Engineer: The target is a HicA domain protein, the toxin component of a toxin-antitoxin system: MPYNALGDLYKIEVVKRLQKMGCNVKSVHALNLILEKMGILIHSGDHWLTSKNGVKYTIYSSQVFDADAWHPSIVDAVLEYLQNSGRA

The starting minibinder is: GETKEEEAERLFNERYSPEKQQAMLNLPEDIRQILFEAFVAQYELLKARGASSAEKLVVLMVIIRLFPGIPGQPPDFIREREKVLAQ

Here is the predicted structure of the unmutated complex.
Amino acid sequence: MPYNALGDLYKIEVVKRLQKMGCNVKSVHALNLILEKMGILIHSGDHWLTSKNGVKYTIYSSQVFDADAWHPSIVDAVLEYLQNSGRA
Amino acid sequence: GETKEEEAERLFNERYSPEKQQAMLNLPEDIRQILFEAFVAQYELLKARGASSAEKLVVLMVIIRLFPGIPGQPPDFIREREKVLAQ
């Protein structure tokens, strides 16, 4: 599936980039759990909602409910979170 | 061609199938409040970044059509829509 003209990434592409950077993120579901811990996603039943703090990462897709396309900066945000969470 | 209002209607229907609209309407009330706040935040970001009128209108259509009467919010997104249409 092509990403949109703004350069947004599908979640599987975010996972692949994190893996190339050495992160142990094995699936979109694992990514969703990380995004939930970061406060970017909220899990409700079968749906993943983008929080008000997370909309900056999905703004160009105009999607908040089960957003599939994400701004590429989410990759660096997740990497930073994972690095910092190992320091507590 | 296509007016900004017609473009927004087309984009809304492409992005929010009847099934997705019904799923959002069926969410528990506390979750709907959270989702509403996220859409309002999205609208404010689009405004701040100078997004097209059509993109702003799509988000306002979500707020107006799928989140009517959410308790405790300032109410005038219909007026806000008219302001965007006048741009």

What does the site look like?

Analyst: The binder's third helix lies across the target's Leu49, Ser51, Val55, Ile59 and Val64. Its second helix covers target Phe65, and polar side chains reach target Ser62. All structures and binding outcomes here are computer predictions, not measurements.

Engineer: Take L35I, A38P and E55L. Binder Leu35 rests on target Leu49 and Val64, Ala38 on target Ser51, and Glu55 hydrogen-bonds to target Ser62. Does the variant gain or lose affinity?

Analyst: It loses much of its predicted affinity and has no reliable pose. Proline probably disrupts the third helix, and leucine lacks glutamate's polar group.

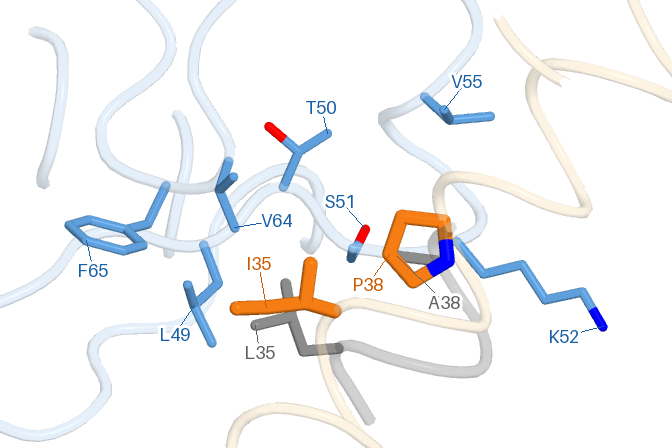
A38P and L35I near target Leu49, Ser51 and Val64, with old side chains gray, new ones orange and target residues blue. These views use one predicted model apiece and draw its polar contacts as dashes; the text follows the consensus of the predictions, so the two can differ.

Engineer: How does binding shift with A38R, F39Y and L45A? Binder Ala38 meets target Ser51, Phe39 target Val64, and Leu45 target Lys56 and Ile59.

Analyst: Sharply downward in the prediction, leaving the placement uncertain. Arginine may not fit alanine's space, while trimming Leu45 removes hydrophobic surface.

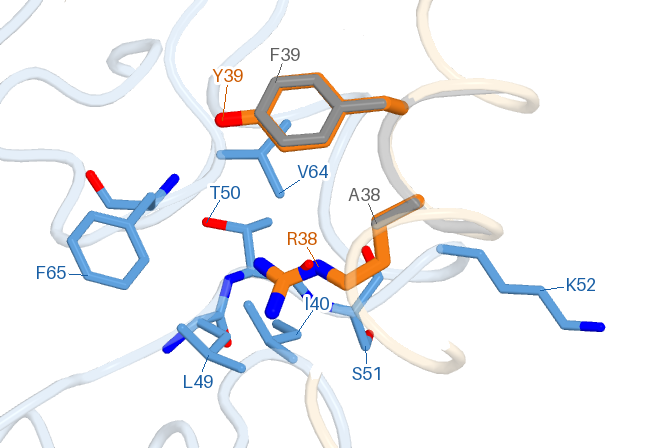
A38R and F39Y overlaid on the earlier pose, near target Ser51 and Val64.

Engineer: Would L35N, A41K and L45Q hold more firmly? The binder's Leu35 covers target Leu49 and Val64, Ala41 target Lys52, and Leu45 target Lys56 and Ile59.

Analyst: No, far less firmly, as modelled, with no clear docking. Two hydrophobic contacts turn polar, and the new lysine could repel target Lys52.

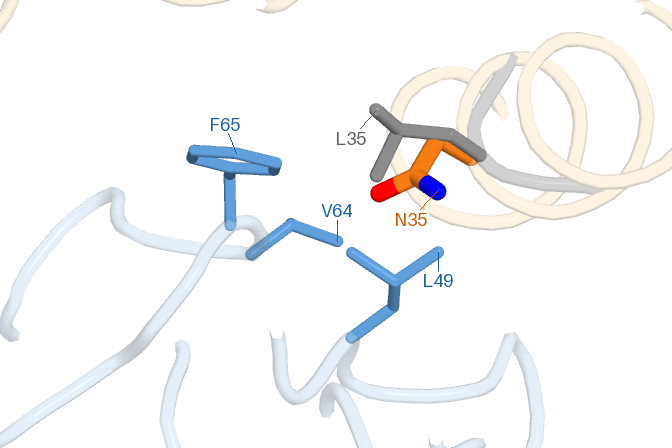
L35N overlaid on the earlier pose, near target Leu49 and Val64.

Engineer: Is binding better after A23F, L35D and R49Y? Binder Ala23 touches target Phe65, Leu35 the same hydrophobic pair, and Arg49 grazes target Lys56, Ile59 and Tyr60.

Analyst: It's predicted to be much worse, without a settled pose. Burying aspartate's charge against hydrophobic side chains is a plausible cost.

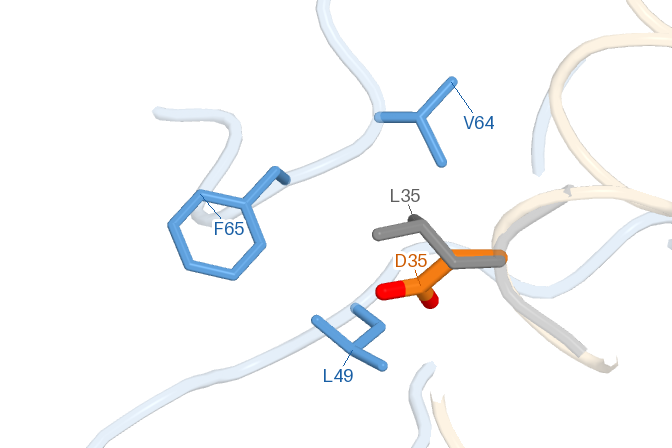
L35D overlaid on the earlier pose, near target Leu49 and Val64.

Engineer: Do A23N, L35E and L45F gain or lose affinity? The old residues contact the target at Phe65, at Leu49 and Val64, and at Lys56 and Ile59, respectively.

Analyst: They lose heavily in the model, and no dependable interface forms. Glutamate matches leucine's reach better than aspartate does, but presumably brings the same charge problem.

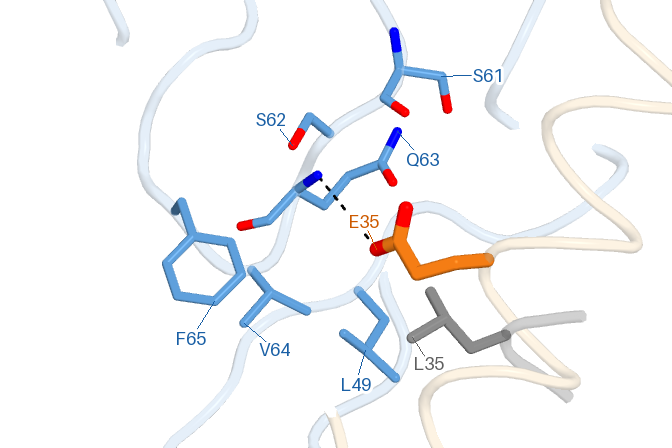
L35E near target Leu49, Val64 and Phe65.

Engineer: Which way does binding move with A38F, R49Y and E55H? Binder Ala38 sits against target Ser51, Arg49 skims target Ile59 and its neighbors, and Glu55 bonds to target Ser62.

Analyst: Predicted binding falls steeply, and the pose is unresolved. A ring replacing Ala38's methyl could push the helix off the target.

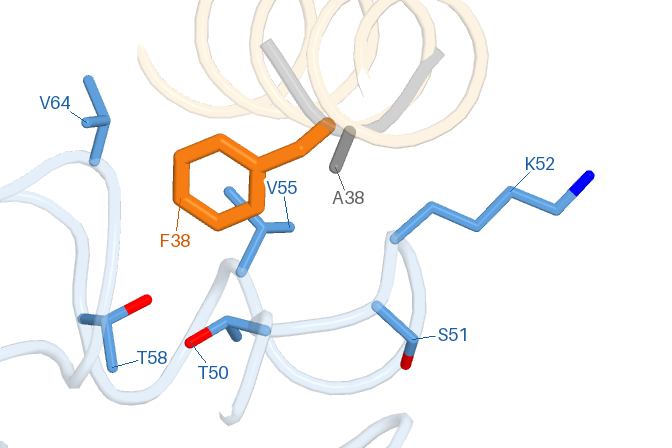
A38F near target Ser51, Lys52 and Val55.

Engineer: Would R15L, L35E and A38R tighten the hold? Binder Arg15 packs against and hydrogen-bonds to target Ser62, Leu35 covers target Leu49 and Val64, and Ala38 target Ser51.

Analyst: No, the expected hold is far weaker, with no credible pose. Two charges enter a closely packed stretch, and leucine cannot replace arginine's hydrogen bond.

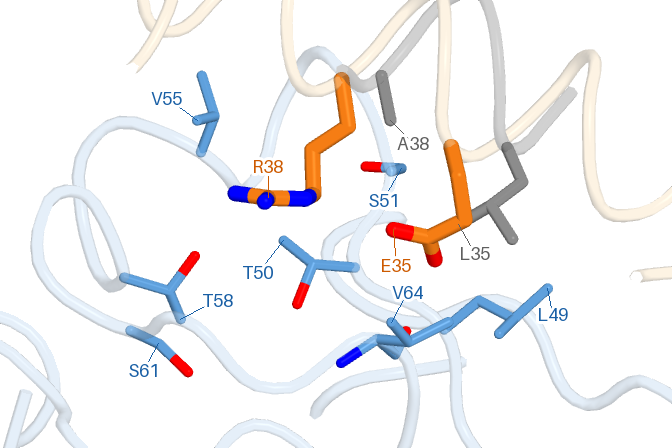
A38R and L35E near target Leu49, Ser51 and Val64.

Engineer: Is binding better after R15H, I34L and E37V? Binder Arg15 bonds to target Ser62, while Ile34 only brushes target Ile42, and Glu37 target Lys52.

Analyst: Better, yes, by prediction, and this becomes the running best. His15 keeps the Ser62 contact without the hydrogen bond. Leu34 now packs against target Ile42, and Val37 against target Lys52. Binder Tyr16 and Gln42 gain hydrogen bonds to the backbone of target Ser61 and Tyr60, respectively, and Gln42 also touches Ser61. Closer packing may explain the gain, though no single mutation can take credit.

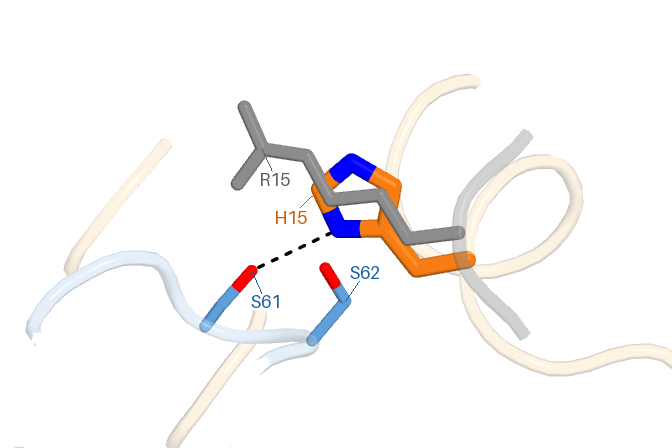
R15H near target Ser61 and Ser62.

Engineer: From there, do H15N, K20F and A23L gain or lose affinity? Binder His15 touches target Ser62, and Lys20 and Ala23 lie against target Phe65.

Analyst: Computed affinity drops greatly, with no trustworthy pose. Two bulkier side chains may crowd Phe65, even though both are hydrophobic.

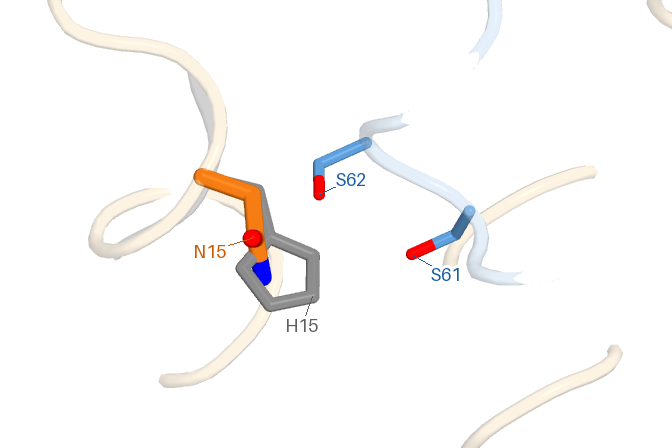
H15N overlaid on the earlier pose, near target Ser61 and Ser62.

Engineer: How does binding shift with I31V, V37N and R49Q? Binder Ile31 contacts target Ser44, Val37 target Lys52, and Arg49 just reaches target Ile59.

Analyst: It hardly shifts in the prediction, so the running best stays. Val31 keeps its contact, Asn37 only grazes Lys52, and Gln49 has no lasting partner. These positions seem to tolerate modest changes.

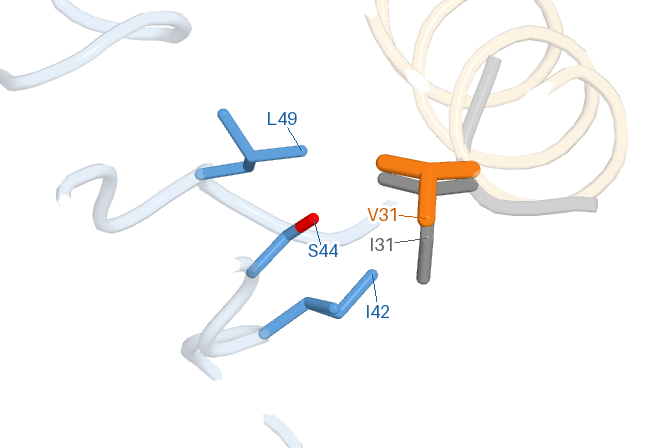
I31V near target Ile42, Ser44 and Leu49.

Engineer: Would H15L, I31W and L45I hold more firmly? Binder His15 meets target Ser62, Ile31 target Ser44, and Leu45 now target Val55 and Lys56.

Analyst: No, much less firmly, as predicted, and the docking is uncertain. Tryptophan may be too large where isoleucine and valine both fit.

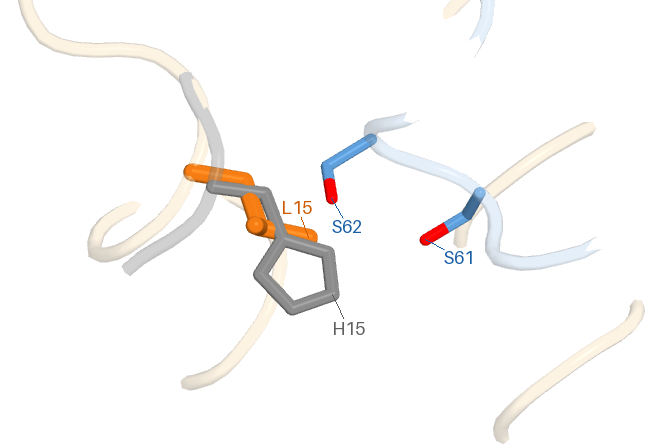
H15L overlaid on the earlier pose, near target Ser61 and Ser62.

Engineer: Is binding better after L27F, F39K and Q42Y? Binder Leu27 touches target Leu49, and Phe39 target Val64. Gln42 contacts target Val55, Ser61 and Val64 and bonds to the backbone of target Tyr60.

Analyst: The model has it far worse, lacking a clear pose. Lysine brings charge to Val64, and a rigid tyrosine may not fit glutamine's slot.

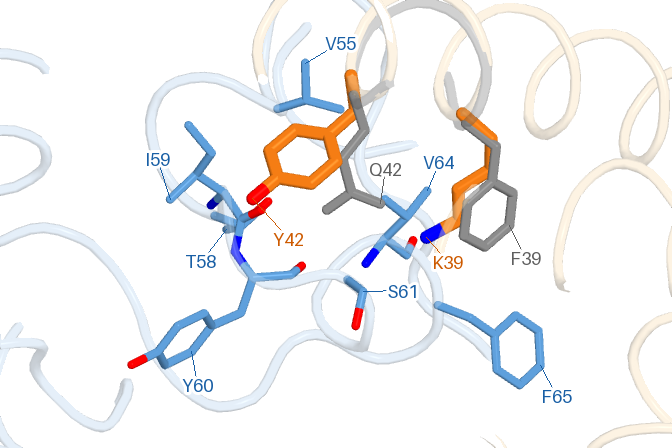
Q42Y and F39K overlaid on the earlier pose, near target Val55, Tyr60 and Val64.

Engineer: Do P28F, V37R and A38N gain or lose affinity? Binder Pro28 brushes target Ser44, Val37 rests on target Lys52, and Ala38 on target Ser51.

Analyst: They bring a large predicted loss and no settled placement. Arginine could repel Lys52, and even asparagine may overfill position 38.

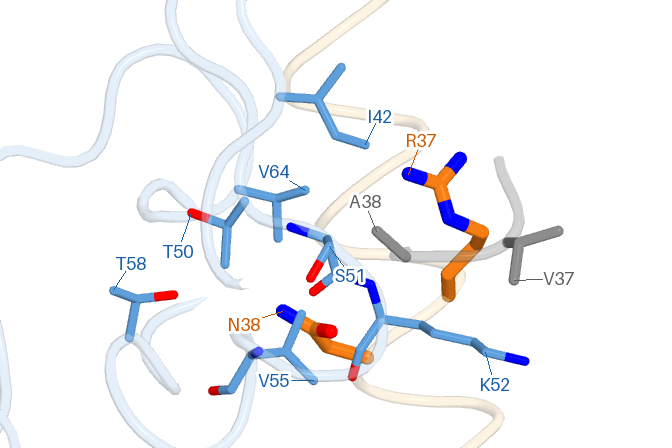
A38N and V37R overlaid on the earlier pose, near target Ser51 and Lys52.

Engineer: How does binding shift with F39L, Q42M and L46Q? Binder Phe39 contacts target Val64, Gln42 target Val55, Tyr60, Ser61 and Val64, and Leu46 skims target Ile59.

Analyst: Strongly upward in the prediction, making this the running best. Leu39 keeps Val64. Met42 gives up the backbone hydrogen bond but packs against target Val55, Ile59, Ser62 and Val64. Gln46 lies on Ile59 and hydrogen-bonds to Ser62. Binder His15 moves from Ser62 to target Tyr3, Ser61 and Gln63, while Tyr16 loses its Ser61 bond and Ala41 its Lys52 contact. Flexible methionine plausibly fills the hydrophobic patch, with glutamine serving its polar edge, but their shares are inseparable.

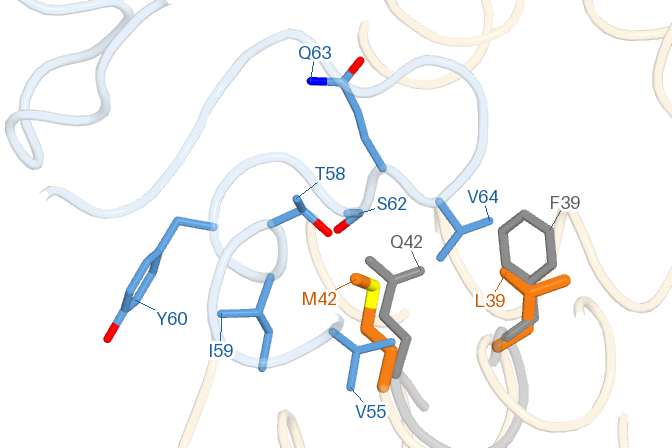
Q42M and F39L near target Val55, Ile59, Ser62 and Val64.

Engineer: On that design, would M24F, L34F and R49K hold more firmly? Binder Met24 covers target Phe65, Leu34 target Ile42, and Arg49 grazes target Lys56, Ile59 and Tyr60.

Analyst: No, the modelled hold is far weaker, with no reliable pose. The lysine swap is mild, so the two rigid rings are likelier causes.

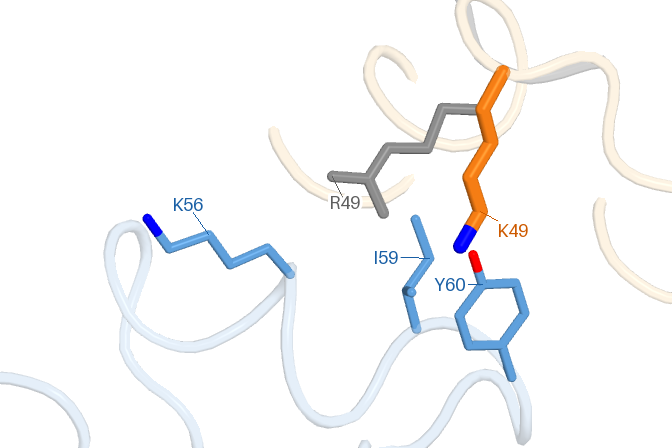
R49K overlaid on the earlier pose, near target Lys56, Ile59 and Tyr60.

Engineer: Is binding better after I31Y, L35F and A38N? Binder Ile31 touches target Ser44, Leu35 target Leu49 and Val64, and Ala38 target Ser51.

Analyst: It's expected to be much worse, and the placement is unclear. All three side chains grow along one helix face, probably preventing a close fit.

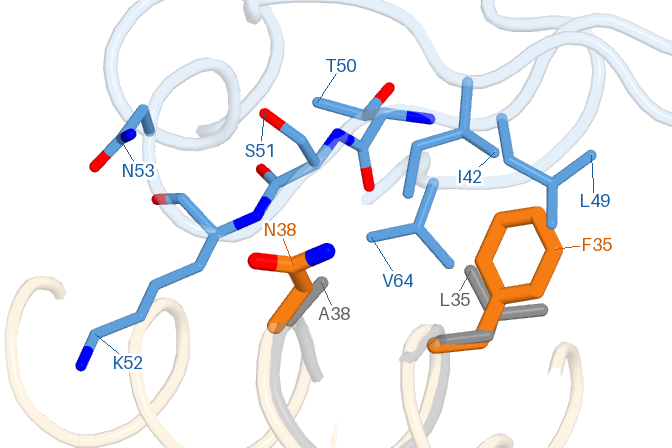
A38N and L35F overlaid on the earlier pose, near target Leu49, Ser51 and Val64.

Engineer: Do A23E, L35E and A38V gain or lose affinity? Binder Ala23 now meets target His47 and Phe65, while Leu35 and Ala38 keep those same partners.

Analyst: Predicted affinity falls sharply, without a dependable pose. Two glutamates face largely hydrophobic surface, which could account for it whatever valine does.

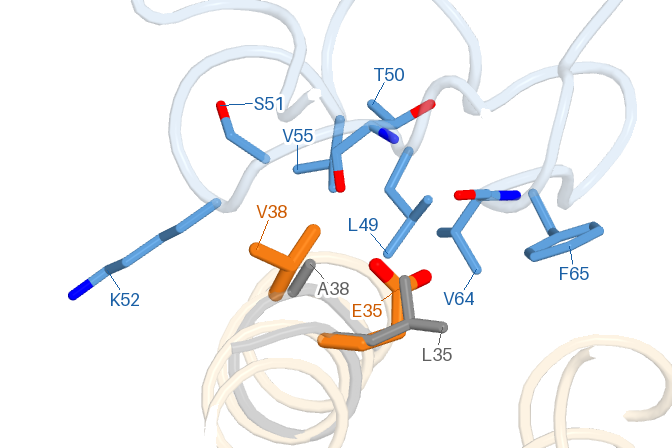
L35E and A38V overlaid on the earlier pose, near target Leu49, Ser51 and Val64.

Engineer: How does binding shift with M24V, A38Q and V58N? Binder Met24 lies on target Phe65, Ala38 on target Ser51, and Val58 on target Ser62.

Analyst: Far downward, as computed, with no convincing pose. Valine may fall short of Phe65, and glutamine again enlarges position 38.

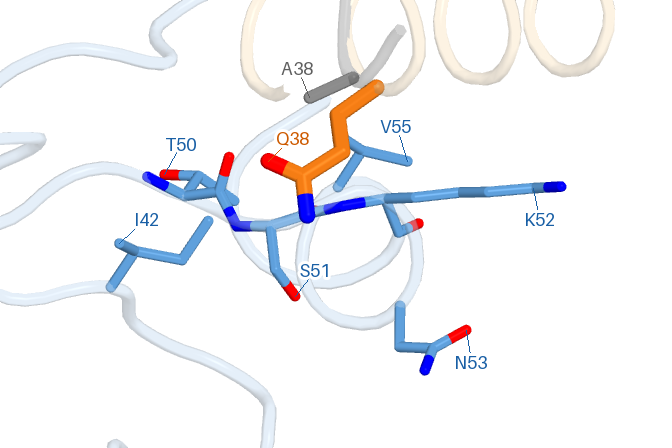
A38Q overlaid on the earlier pose, near target Ser51, Lys52 and Val55.

Engineer: Which design comes out best?

Analyst: The one carrying R15H, I34L, E37V, F39L, Q42M and L46Q, predicted to bind far better than the start: GETKEEEAERLFNEHYSPEKQQAMLNLPEDIRQLLFVALVAMYELQKARGASSAEKLVVLMVIIRLFPGIPGQPPDFIREREKVLAQ

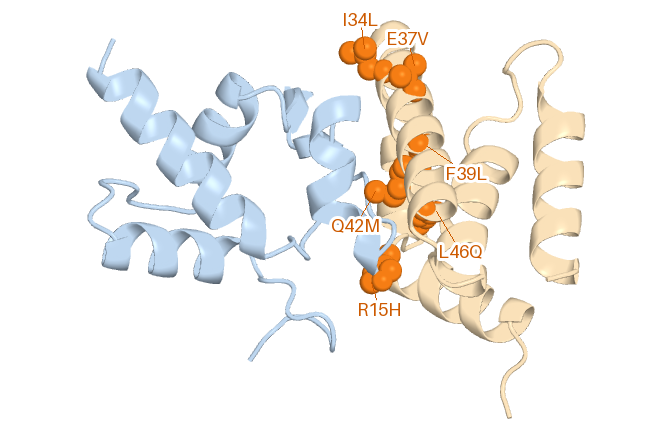
The final complex, with the target pale blue, the binder pale orange and side chains that differ from the start as orange spheres.

Engineer: So what does this target want from a binder?

Analyst: The predictions favor an aliphatic face on the third helix: Leu34 against target Ile42, Leu35 and Leu39 around target Val64, and Met42 and Leu45 around target Ile59, with a small Ala38 over target Ser51. Binder Lys20, Ala23, Met24 and Leu27 enclose target Phe65. Polar groups suit the edge, where binder His15 hydrogen-bonds to target Tyr3, Gln46 to target Ser62, and Tyr16 to the backbone of target Ser62 and Val64. Binder positions 31, 37 and 49 allow modest changes.

The predictions disfavor charge on the hydrophobic patch and added rings at snug contacts. Every variant replacing binder Ala23, Leu35, Ala38 or Leu45 fares far worse, which argues for keeping them, although each such step also changes other positions.